Q: What chemical problem does this site pose for a binder?

A: The target is the DNA/RNA-binding protein Alba-like domain-containing protein from Blepharisma stoltei. Its mostly helical site mixes hydrophobic side chains with arginines, lysines and acidic residues, so a binder has to cover nonpolar surface while accommodating charges of both signs. Every structure and every effect on binding described here is computed, not measured.

Q: The binder is a nanobody, and these are the starting sequences.

Target: MESEDNTIKVSAKSNPGSYIFEGKEKLKSKGSVAFHAIGGSIVNAVRASERLIDLGYATLTKFETSCIDEKDFNGQPRKVYKVVLQLARTPDFDSIYDEFEKKRATKN

Nanobody: QVQLVESGGGVVQAGGSLRLSCAASGSTSSIFIMAWYRQAPGNVRRLVAAIFIADNKLNYEDSVRGRFTISRDNAENTVSLQMNSLKPEDTAIYYCNVYLNGDDDDYDNESWGQGTQVTVSS

This is the structural model for those sequences.
């Protein structure tokens, strides 16, 4: 079931393009998106955020870091680092979104 | 290359249901998003629903949420759109779309079907 909130939990395993696609759609439907990432998935969150900003869809409104104390699979203490990158859509979002979709529709 | 074959379009009365199906063939192992788009007369083509292959997460346009269900059959590389409680504003050409192995700017790495007409009469 699709969540009503603007949060996307980022995985290191998924294709980076998936988060750009999903982020763009959250910006369209909710006006904002928040990428939540831990450890190895942080780079994918940064890539998706930066691409959405570079393309003109969004601006960065929050960048938060935190550290969580957890236990590894052996029960030993370890620190896990988390980021939250929050983006808000730009005034030009709708025109940029529609232009992109027009190009896709006429490409073939 | 991926080839897409759509089926299931037609004419239906308001309140009725249709099920669209799209079979993918060719180099399908690269697909990471399968989606349905629609284009009403005089409008741009817009996303209706998408399914992300890695985690089966679903995305729906707000106007169809609760009425349409996207699903995927792993064995057949088939994506379907169950459309219930159809309204005249759902009238459009519906297109199957797949995204392949995405880099940041992935416009060139997709395939479209030819489209299937859905007409909802009042």
């Amino acid at each position: 079931m699709e969540s009503e909130d603007n949060t996307i939990k980022v995985s290191a395993k998924s294709n980076p393009g998936s988060y750009i696609f999903e982020g763009k759609e959250k910006l369209k439907s909710k006006g904002s998106v928040a990428f939540h990432a831990i450890g190895g998935s942080i780079v994918n969150a940064v890539r998706a955020s930066e691409r959405l900003i570079d393309l003109g869809y969004a601006t960065l409104t929050k960048f938060e870091t935190s550290c969580i104390d957890e236990k590894d699979f052996n029960g030993q203490p370890r620190k896990v680092y988390k980021v939250v990158l929050q983006l808000a859509r730009t005034p030009d979002f709708d025109s940029i979104y529609d232009e992109f979709e027009k190009k896709r529709a006429t490409k073939n | 290359q991926v080839q897409l074959v759509e089926s299931g379009g037609g004419v239906v009365q308001a309140g009725g249901s249709l099920r669209l199906s799209c079979a993918a063939s060719g180099s399908t192992s690269s697909i990471f998003i399968m989606a349905w788009y629609r284009q009403a007369p005089g409008n741009v083509r817009r996303l209706v629903a998408a399914i992300f292959i890695a985690d089966n997460k679903l995305n729906y346009e707000d106007s169809v949420r609760g009425r349409f269900t996207i699903s995927r059959d792993n064995a057949e590389n088939t994506v379907s759109l169950q459309m219930n409680s159809l309204k005249p504003e759902d009238t459009a050409i519906y297109y199957c779309n797949v995204y392949l192995n995405g880099d940041d700017d992935d416009y060139d790495n997709e395939s479209w079907g030819q489209g299937t007409q859905v007409t909802v009469s009042s």

How do they meet?

A: Numbering runs sequentially along each chain, with no antibody scheme. The binder's Ile33, Leu47, Ala50, Phe52 and Tyr99 gather around target Phe21, while its Tyr37, Asn97, Glu110 and Trp112 engage target Arg104. Each variant makes substitutions in the binder and is compared with the best design so far.

Q: What does Asp104Asn do in CDR3?

A: It leaves predicted binding about the same. Neither side chain holds a steady contact with the target, although binder Asn101 gains a hydrogen bond to target Asn15. Removing this charge seems to matter little, and the starting design stays.

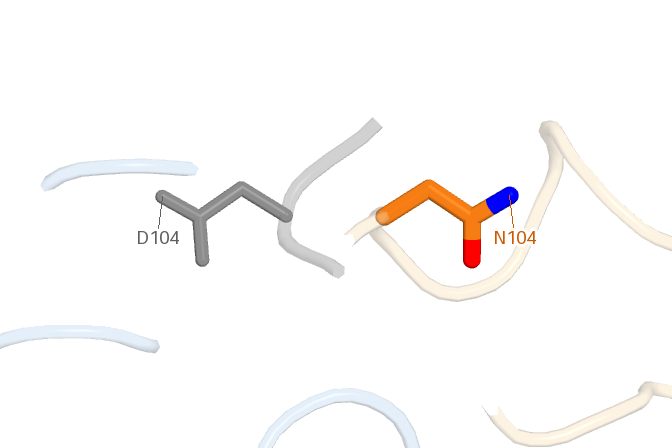
Asp104Asn has no target residue near enough to draw; close-ups show the old side chain in gray, the new in orange and target residues in blue. Here and below, any dashes link polar atoms that lie close in one sampled model; some don't hold up in repeat predictions, and the text doesn't count them.

Q: What about Tyr99Phe, also in CDR3?

A: The calculation favors it, and it is carried forward. The ring keeps its contact with target Phe21 and now also lies against target Arg104. Without the hydroxyl, it plausibly fits better between an aromatic ring and arginine's hydrocarbon stem. The loop's other contacts change too: binder Tyr107 reaches target Ile20, binder Asn101 bonds to target Asn15, binder Asp105 trades target Arg51 for Arg47, and binder Asp108 loses its salt bridge to target Lys107.

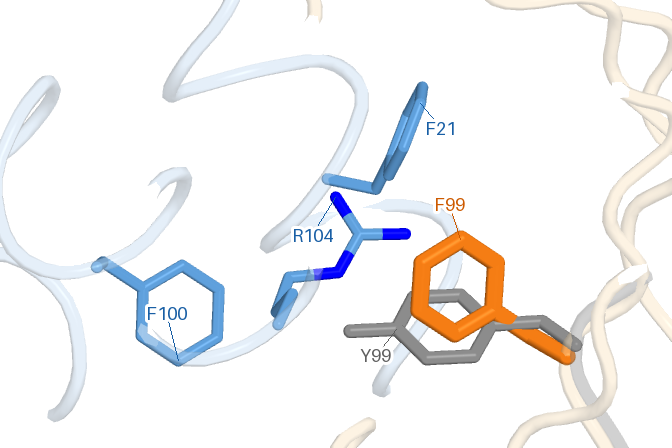
Tyr99Phe is shown with target Phe21, Phe100 and Arg104.

Q: How do Asp105Glu and Tyr107Arg fare together?

A: They are predicted to impair binding severely and are dropped. Binder Asp105 had a salt bridge to target Arg47, whereas glutamate only grazes target Arg51. Binder Tyr107 lay against target Ile20, Phe21 and Phe100 and hydrogen-bonded to Lys24, whereas arginine merely brushes target Lys107. The whole pose shifts. A positive charge probably suits this hydrophobic patch with basic neighbors poorly, but the two effects cannot be separated.

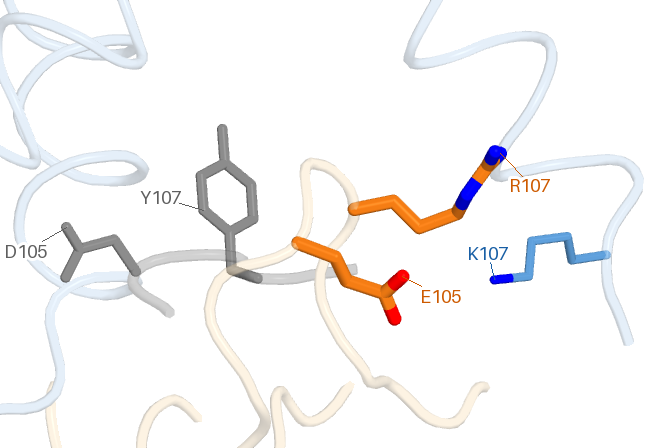
Tyr107Arg and Asp105Glu are shown with target Lys107, the old binder laid onto the new pose.

Q: And Asp104Val with Glu110Ser?

A: This pair is predicted to improve binding and joins the best design so far. Where aspartate had no stable partner, valine nestles against target Pro16, Ile20, Arg47 and Arg51, and its backbone hydrogen-bonds to Arg51. Serine replaces glutamate's salt bridge to target Arg104 with a hydrogen bond.

Nearby, binder Gly102 gains a backbone-to-backbone hydrogen bond with target Gly17, binder Asp103 pairs with target Arg47, and binder Asp108 meets target Phe100, while the bond from binder Asn101 is lost. A small hydrophobic anchor may be seating the loop, though neither substitution is tested alone.

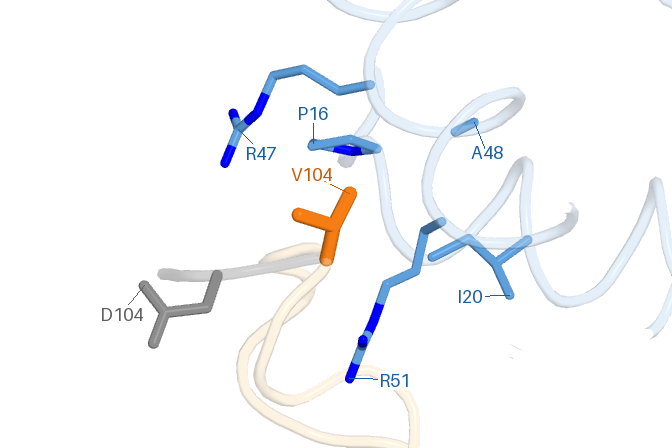
Asp104Val is shown with target Pro16, Ile20, Arg47, Ala48 and Arg51.

Q: What comes of Gly102Tyr with Ser110Gln?

A: The calculation disfavors them, so neither is kept. Tyrosine preserves the backbone bond to target Gly17 and adds contact with Pro16. Glutamine preserves the hydrogen bond to target Arg104 and also packs against it. However, binder Asp103 and Val104 both lose target Arg47, and binder Asp108 leaves target Phe100. The added bulk may unsettle the loop, with either substitution possibly responsible.

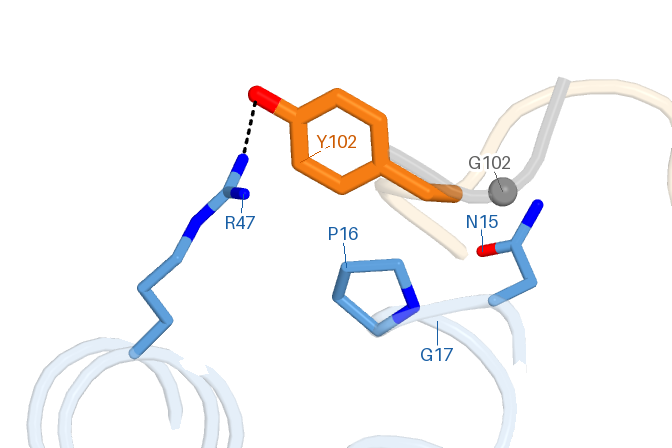
Gly102Tyr is shown with target Asn15, Pro16, Gly17 and Arg47.

Q: What happens with Asn97Asp, at the base of CDR3?

A: It is predicted to impair binding, and asparagine stays. The hydrogen bond to target Arg104 becomes a salt bridge, but binder Gly102, Tyr107 and Asp108 lose their contacts with target Gly17, Ile20 and Phe100, respectively. A charge costs more than an amide to remove from water, and the new ion pair may not repay that cost and the disturbance to the loop.

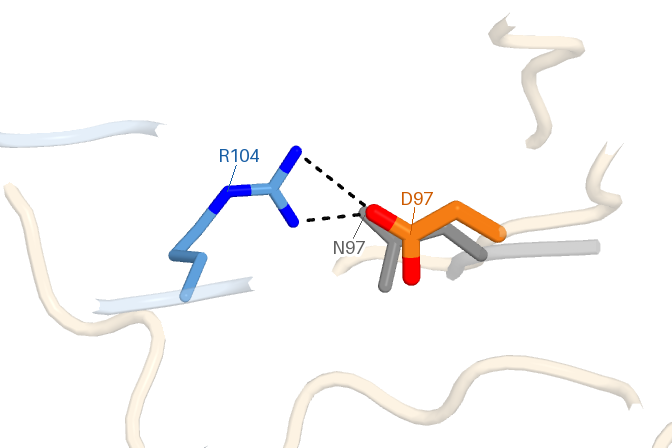
Asn97Asp is shown with target Arg104.

Q: How does Leu58Ile in CDR2 compare?

A: Predicted binding is essentially unchanged, and the substitution is not adopted. Neither isomer makes a lasting contact with the target, so moving the branch point probably has little to act on.

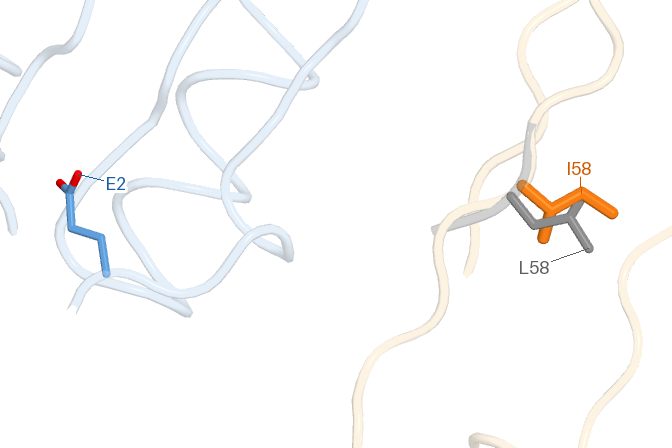
Leu58Ile is shown with target Glu2.

Q: What does Tyr107Trp do in CDR3?

A: It is favored by the calculation and enters the best design so far. Tyrosine in the preceding best touches target Ile20, Leu55 and Phe100. Tryptophan retains these and extends to target Phe21 and Lys24. Its larger ring system probably covers the hydrophobic patch more fully, and lysine's hydrocarbon chain offers further surface to rest on.

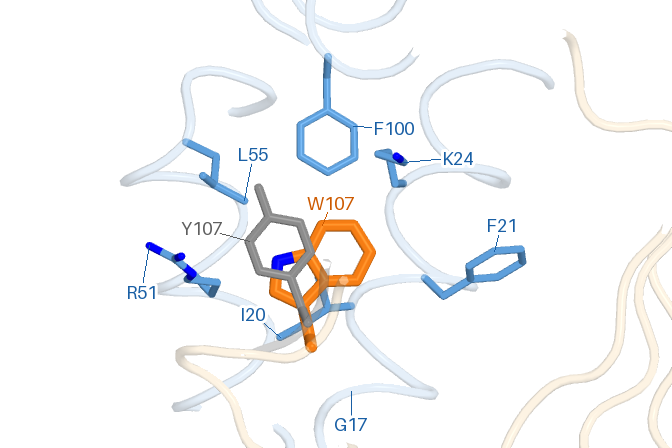
Tyr107Trp is shown with target Gly17, Ile20, Phe21, Lys24, Arg51, Leu55 and Phe100.

Q: And Gly102Pro in the same loop?

A: The calculation strongly disfavors it, and glycine is retained. Glycine's backbone bonds to that of target Gly17, but the proline variant yields no reliable bound arrangement, so its contacts cannot be described. Proline lacks an amide hydrogen and restricts backbone angles, either of which could prevent this close approach.

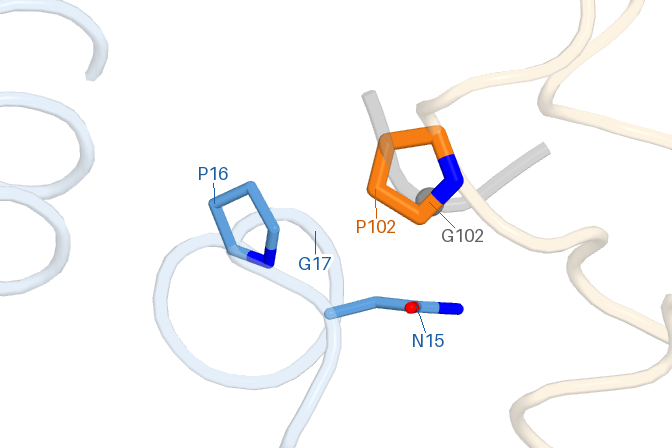
Gly102Pro is laid onto the earlier design's pose, beside target Asn15, Pro16 and Gly17.

Q: What about Phe32Tyr in CDR1 with Phe52Trp in CDR2?

A: Together they make no clear difference to predicted binding and are left out. Tyrosine keeps target Gly17 and Ser18 but loses Asn15. Tryptophan keeps target Ser18, Phe21 and Glu22 and adds a hydrogen bond to the Ser18 backbone. Meanwhile, binder Ala50 loses target Phe21, and binder Val104 loses target Ile20. The gains and losses may cancel.

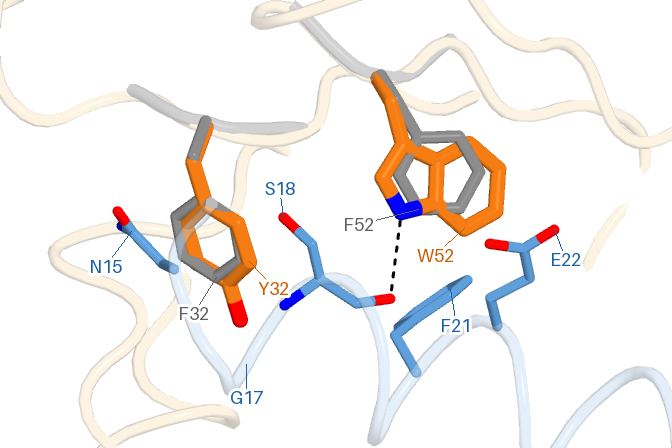
Phe52Trp and Phe32Tyr are shown with target Asn15, Gly17, Ser18, Phe21 and Glu22.

Q: How does CDR3 take Asp103Ser with Asp108Arg?

A: The pair is predicted to impair binding greatly and is discarded. Serine gives up aspartate's salt bridge to target Arg47 and finds no steady replacement. Arginine pairs with target Glu50, where aspartate had rested on Phe100. The pose moves, and binder Arg46, Gly102 and Val104 lose target Asp98, Gly17 and Pro16, respectively. Making the loop less negative beside the target's arginines may contribute, as may the pull of a new charge partner, but neither substitution can be singled out.

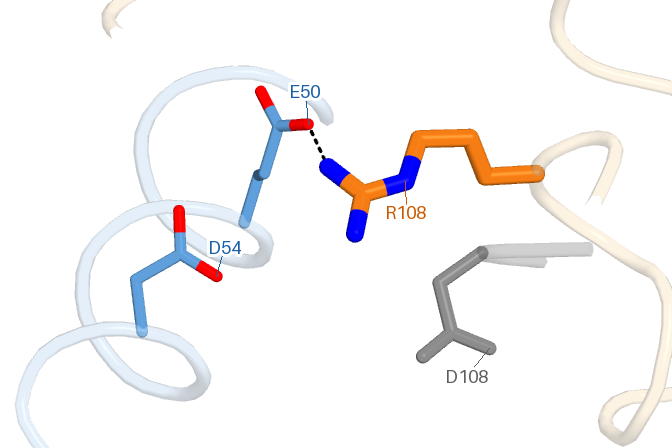
Asp108Arg is shown with target Glu50 and Asp54, the old binder laid onto the new pose.

Q: What does Asp103Glu do?

A: Binding is predicted to stay much as it is, and aspartate remains. The longer glutamate makes only glancing contact with target Arg47, and binder Val104 loses target Ile20. That particular salt bridge therefore seems dispensable, at least while the negative charge remains.

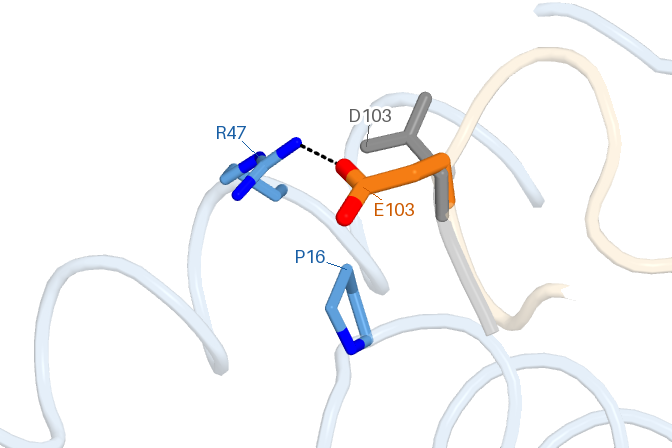
Asp103Glu is shown with target Pro16 and Arg47.

Q: And Val104Pro, next door?

A: It is disfavored by the calculation, so valine stays. Proline touches target Gly17, Ile20 and Phe21, giving up valine's contacts with Pro16, Arg47 and Arg51, including the backbone hydrogen bond. Binder Gly102, Asp103 and Trp107 also lose target Gly17, Arg47 and Ile20, respectively. Nonpolar character alone appears insufficient, and the position probably needs a suitable backbone shape too.

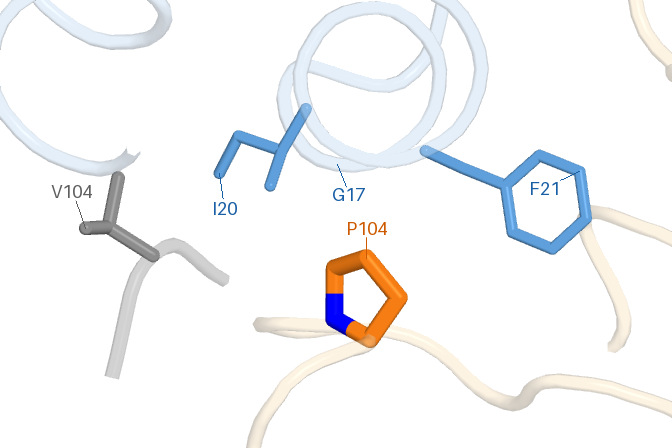
Val104Pro is shown with target Gly17, Ile20 and Phe21, the old binder laid onto the new pose.

Q: What follows from Phe32Leu in CDR1?

A: The substitution is predicted to impair binding and is not kept. Phenylalanine spans target Asn15, Gly17 and Ser18, while leucine reaches only Asn15. Binder Asn101 and Gly102 now hydrogen-bond to target Asn15, and Gly102 loses target Gly17. A flat ring seems to cover the start of this helix better, which also fits the tolerance of tyrosine in the earlier pair.

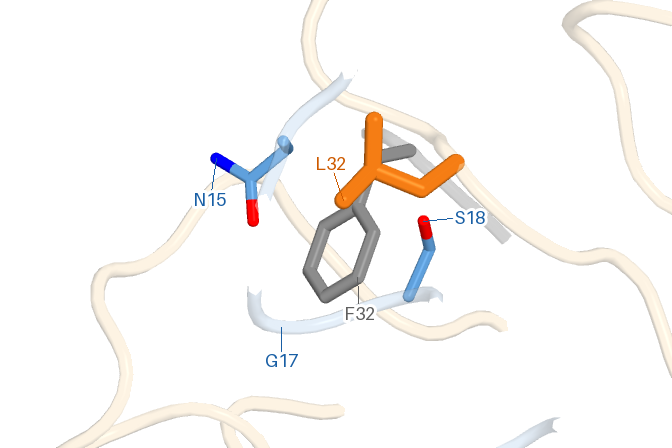
Phe32Leu is shown with target Asn15, Gly17 and Ser18.

Q: How does Asn59Tyr in CDR2 fare?

A: The calculation shows no real preference, and asparagine is kept. It only skims target Glu2 and Glu25, whereas tyrosine settles against Glu25. The contacts do not explain why this brings no gain.

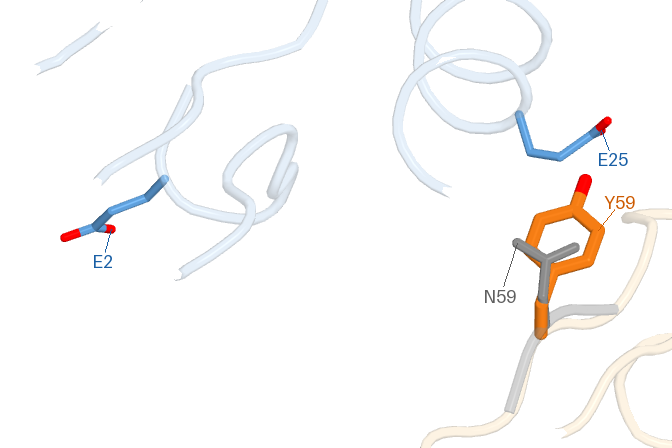
Asn59Tyr is shown with target Glu2 and Glu25.

Q: What about Trp107Asp in CDR3?

A: It is predicted to impair binding, and tryptophan stays. The ring's contacts with target Ile20, Phe21, Lys24, Leu55 and Phe100 give way to faint ones with Phe100 and Lys103. Binder Trp112 gains target Asn108, but binder Gly102, Asp103 and Val104 lose target Gly17, Arg47 and Pro16, respectively. A short, charged side chain probably leaves the patch uncovered and the loop less well supported.

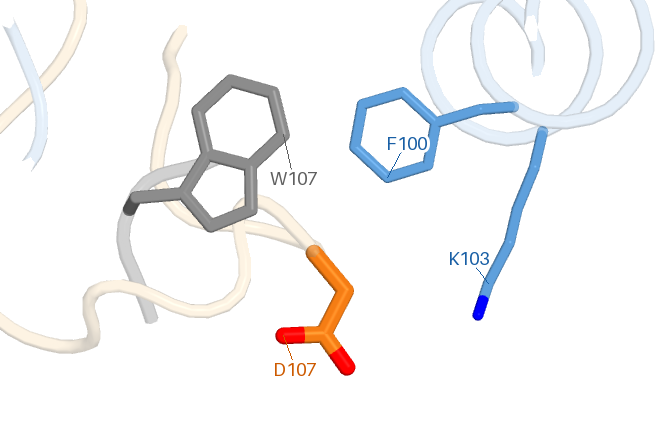
Trp107Asp is shown with target Phe100 and Lys103, the old binder laid onto the new pose.

Q: Which design is best overall?

A: The one carrying Tyr99Phe, Asp104Val, Tyr107Trp and Glu110Ser, all in CDR3. It is predicted to bind far better than the start, with a confidently modelled interface.

Final nanobody: QVQLVESGGGVVQAGGSLRLSCAASGSTSSIFIMAWYRQAPGNVRRLVAAIFIADNKLNYEDSVRGRFTISRDNAENTVSLQMNSLKPEDTAIYYCNVFLNGDVDDWDNSSWGQGTQVTVSS

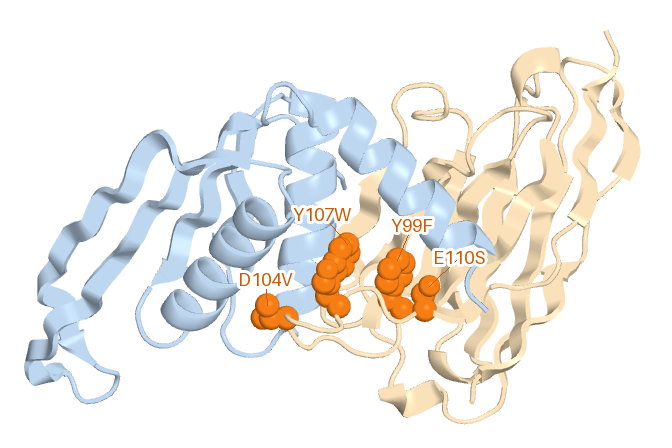
The final complex shows the target in pale blue, the binder in pale orange and the side chains that differ from the start as orange spheres.

Q: What does this target want from a binder?

A: The predictions favor hydrophobic coverage of target Ile20, Phe21, Leu55 and Phe100, with phenylalanine at binder position 99 and a large aromatic at 107. They also favor an aromatic at binder position 32, over target Gly17 and Ser18. Glycine at binder 102 and valine at 104 seat the modelled loop against the target's Pro16, Gly17 and nearby arginines.

Target Arg104 is well served by neutral hydrogen-bonding partners, asparagine at binder 97 and serine at 110, although serine's benefit is seen only together with valine. Either acidic residue suits binder 103. Framework and CDR2 contacts, including the salt bridges from binder Arg46 and Lys57 to target Asp98 and Glu22, persist in the final model.

The predictions argue against charge at binder 107, proline at 102 or 104, leucine at 32, aspartate at 97, and replacing both aspartates at 103 and 108 with serine and arginine. In these models, an extra salt bridge or contact does not pay when CDR3 loses its fit elsewhere.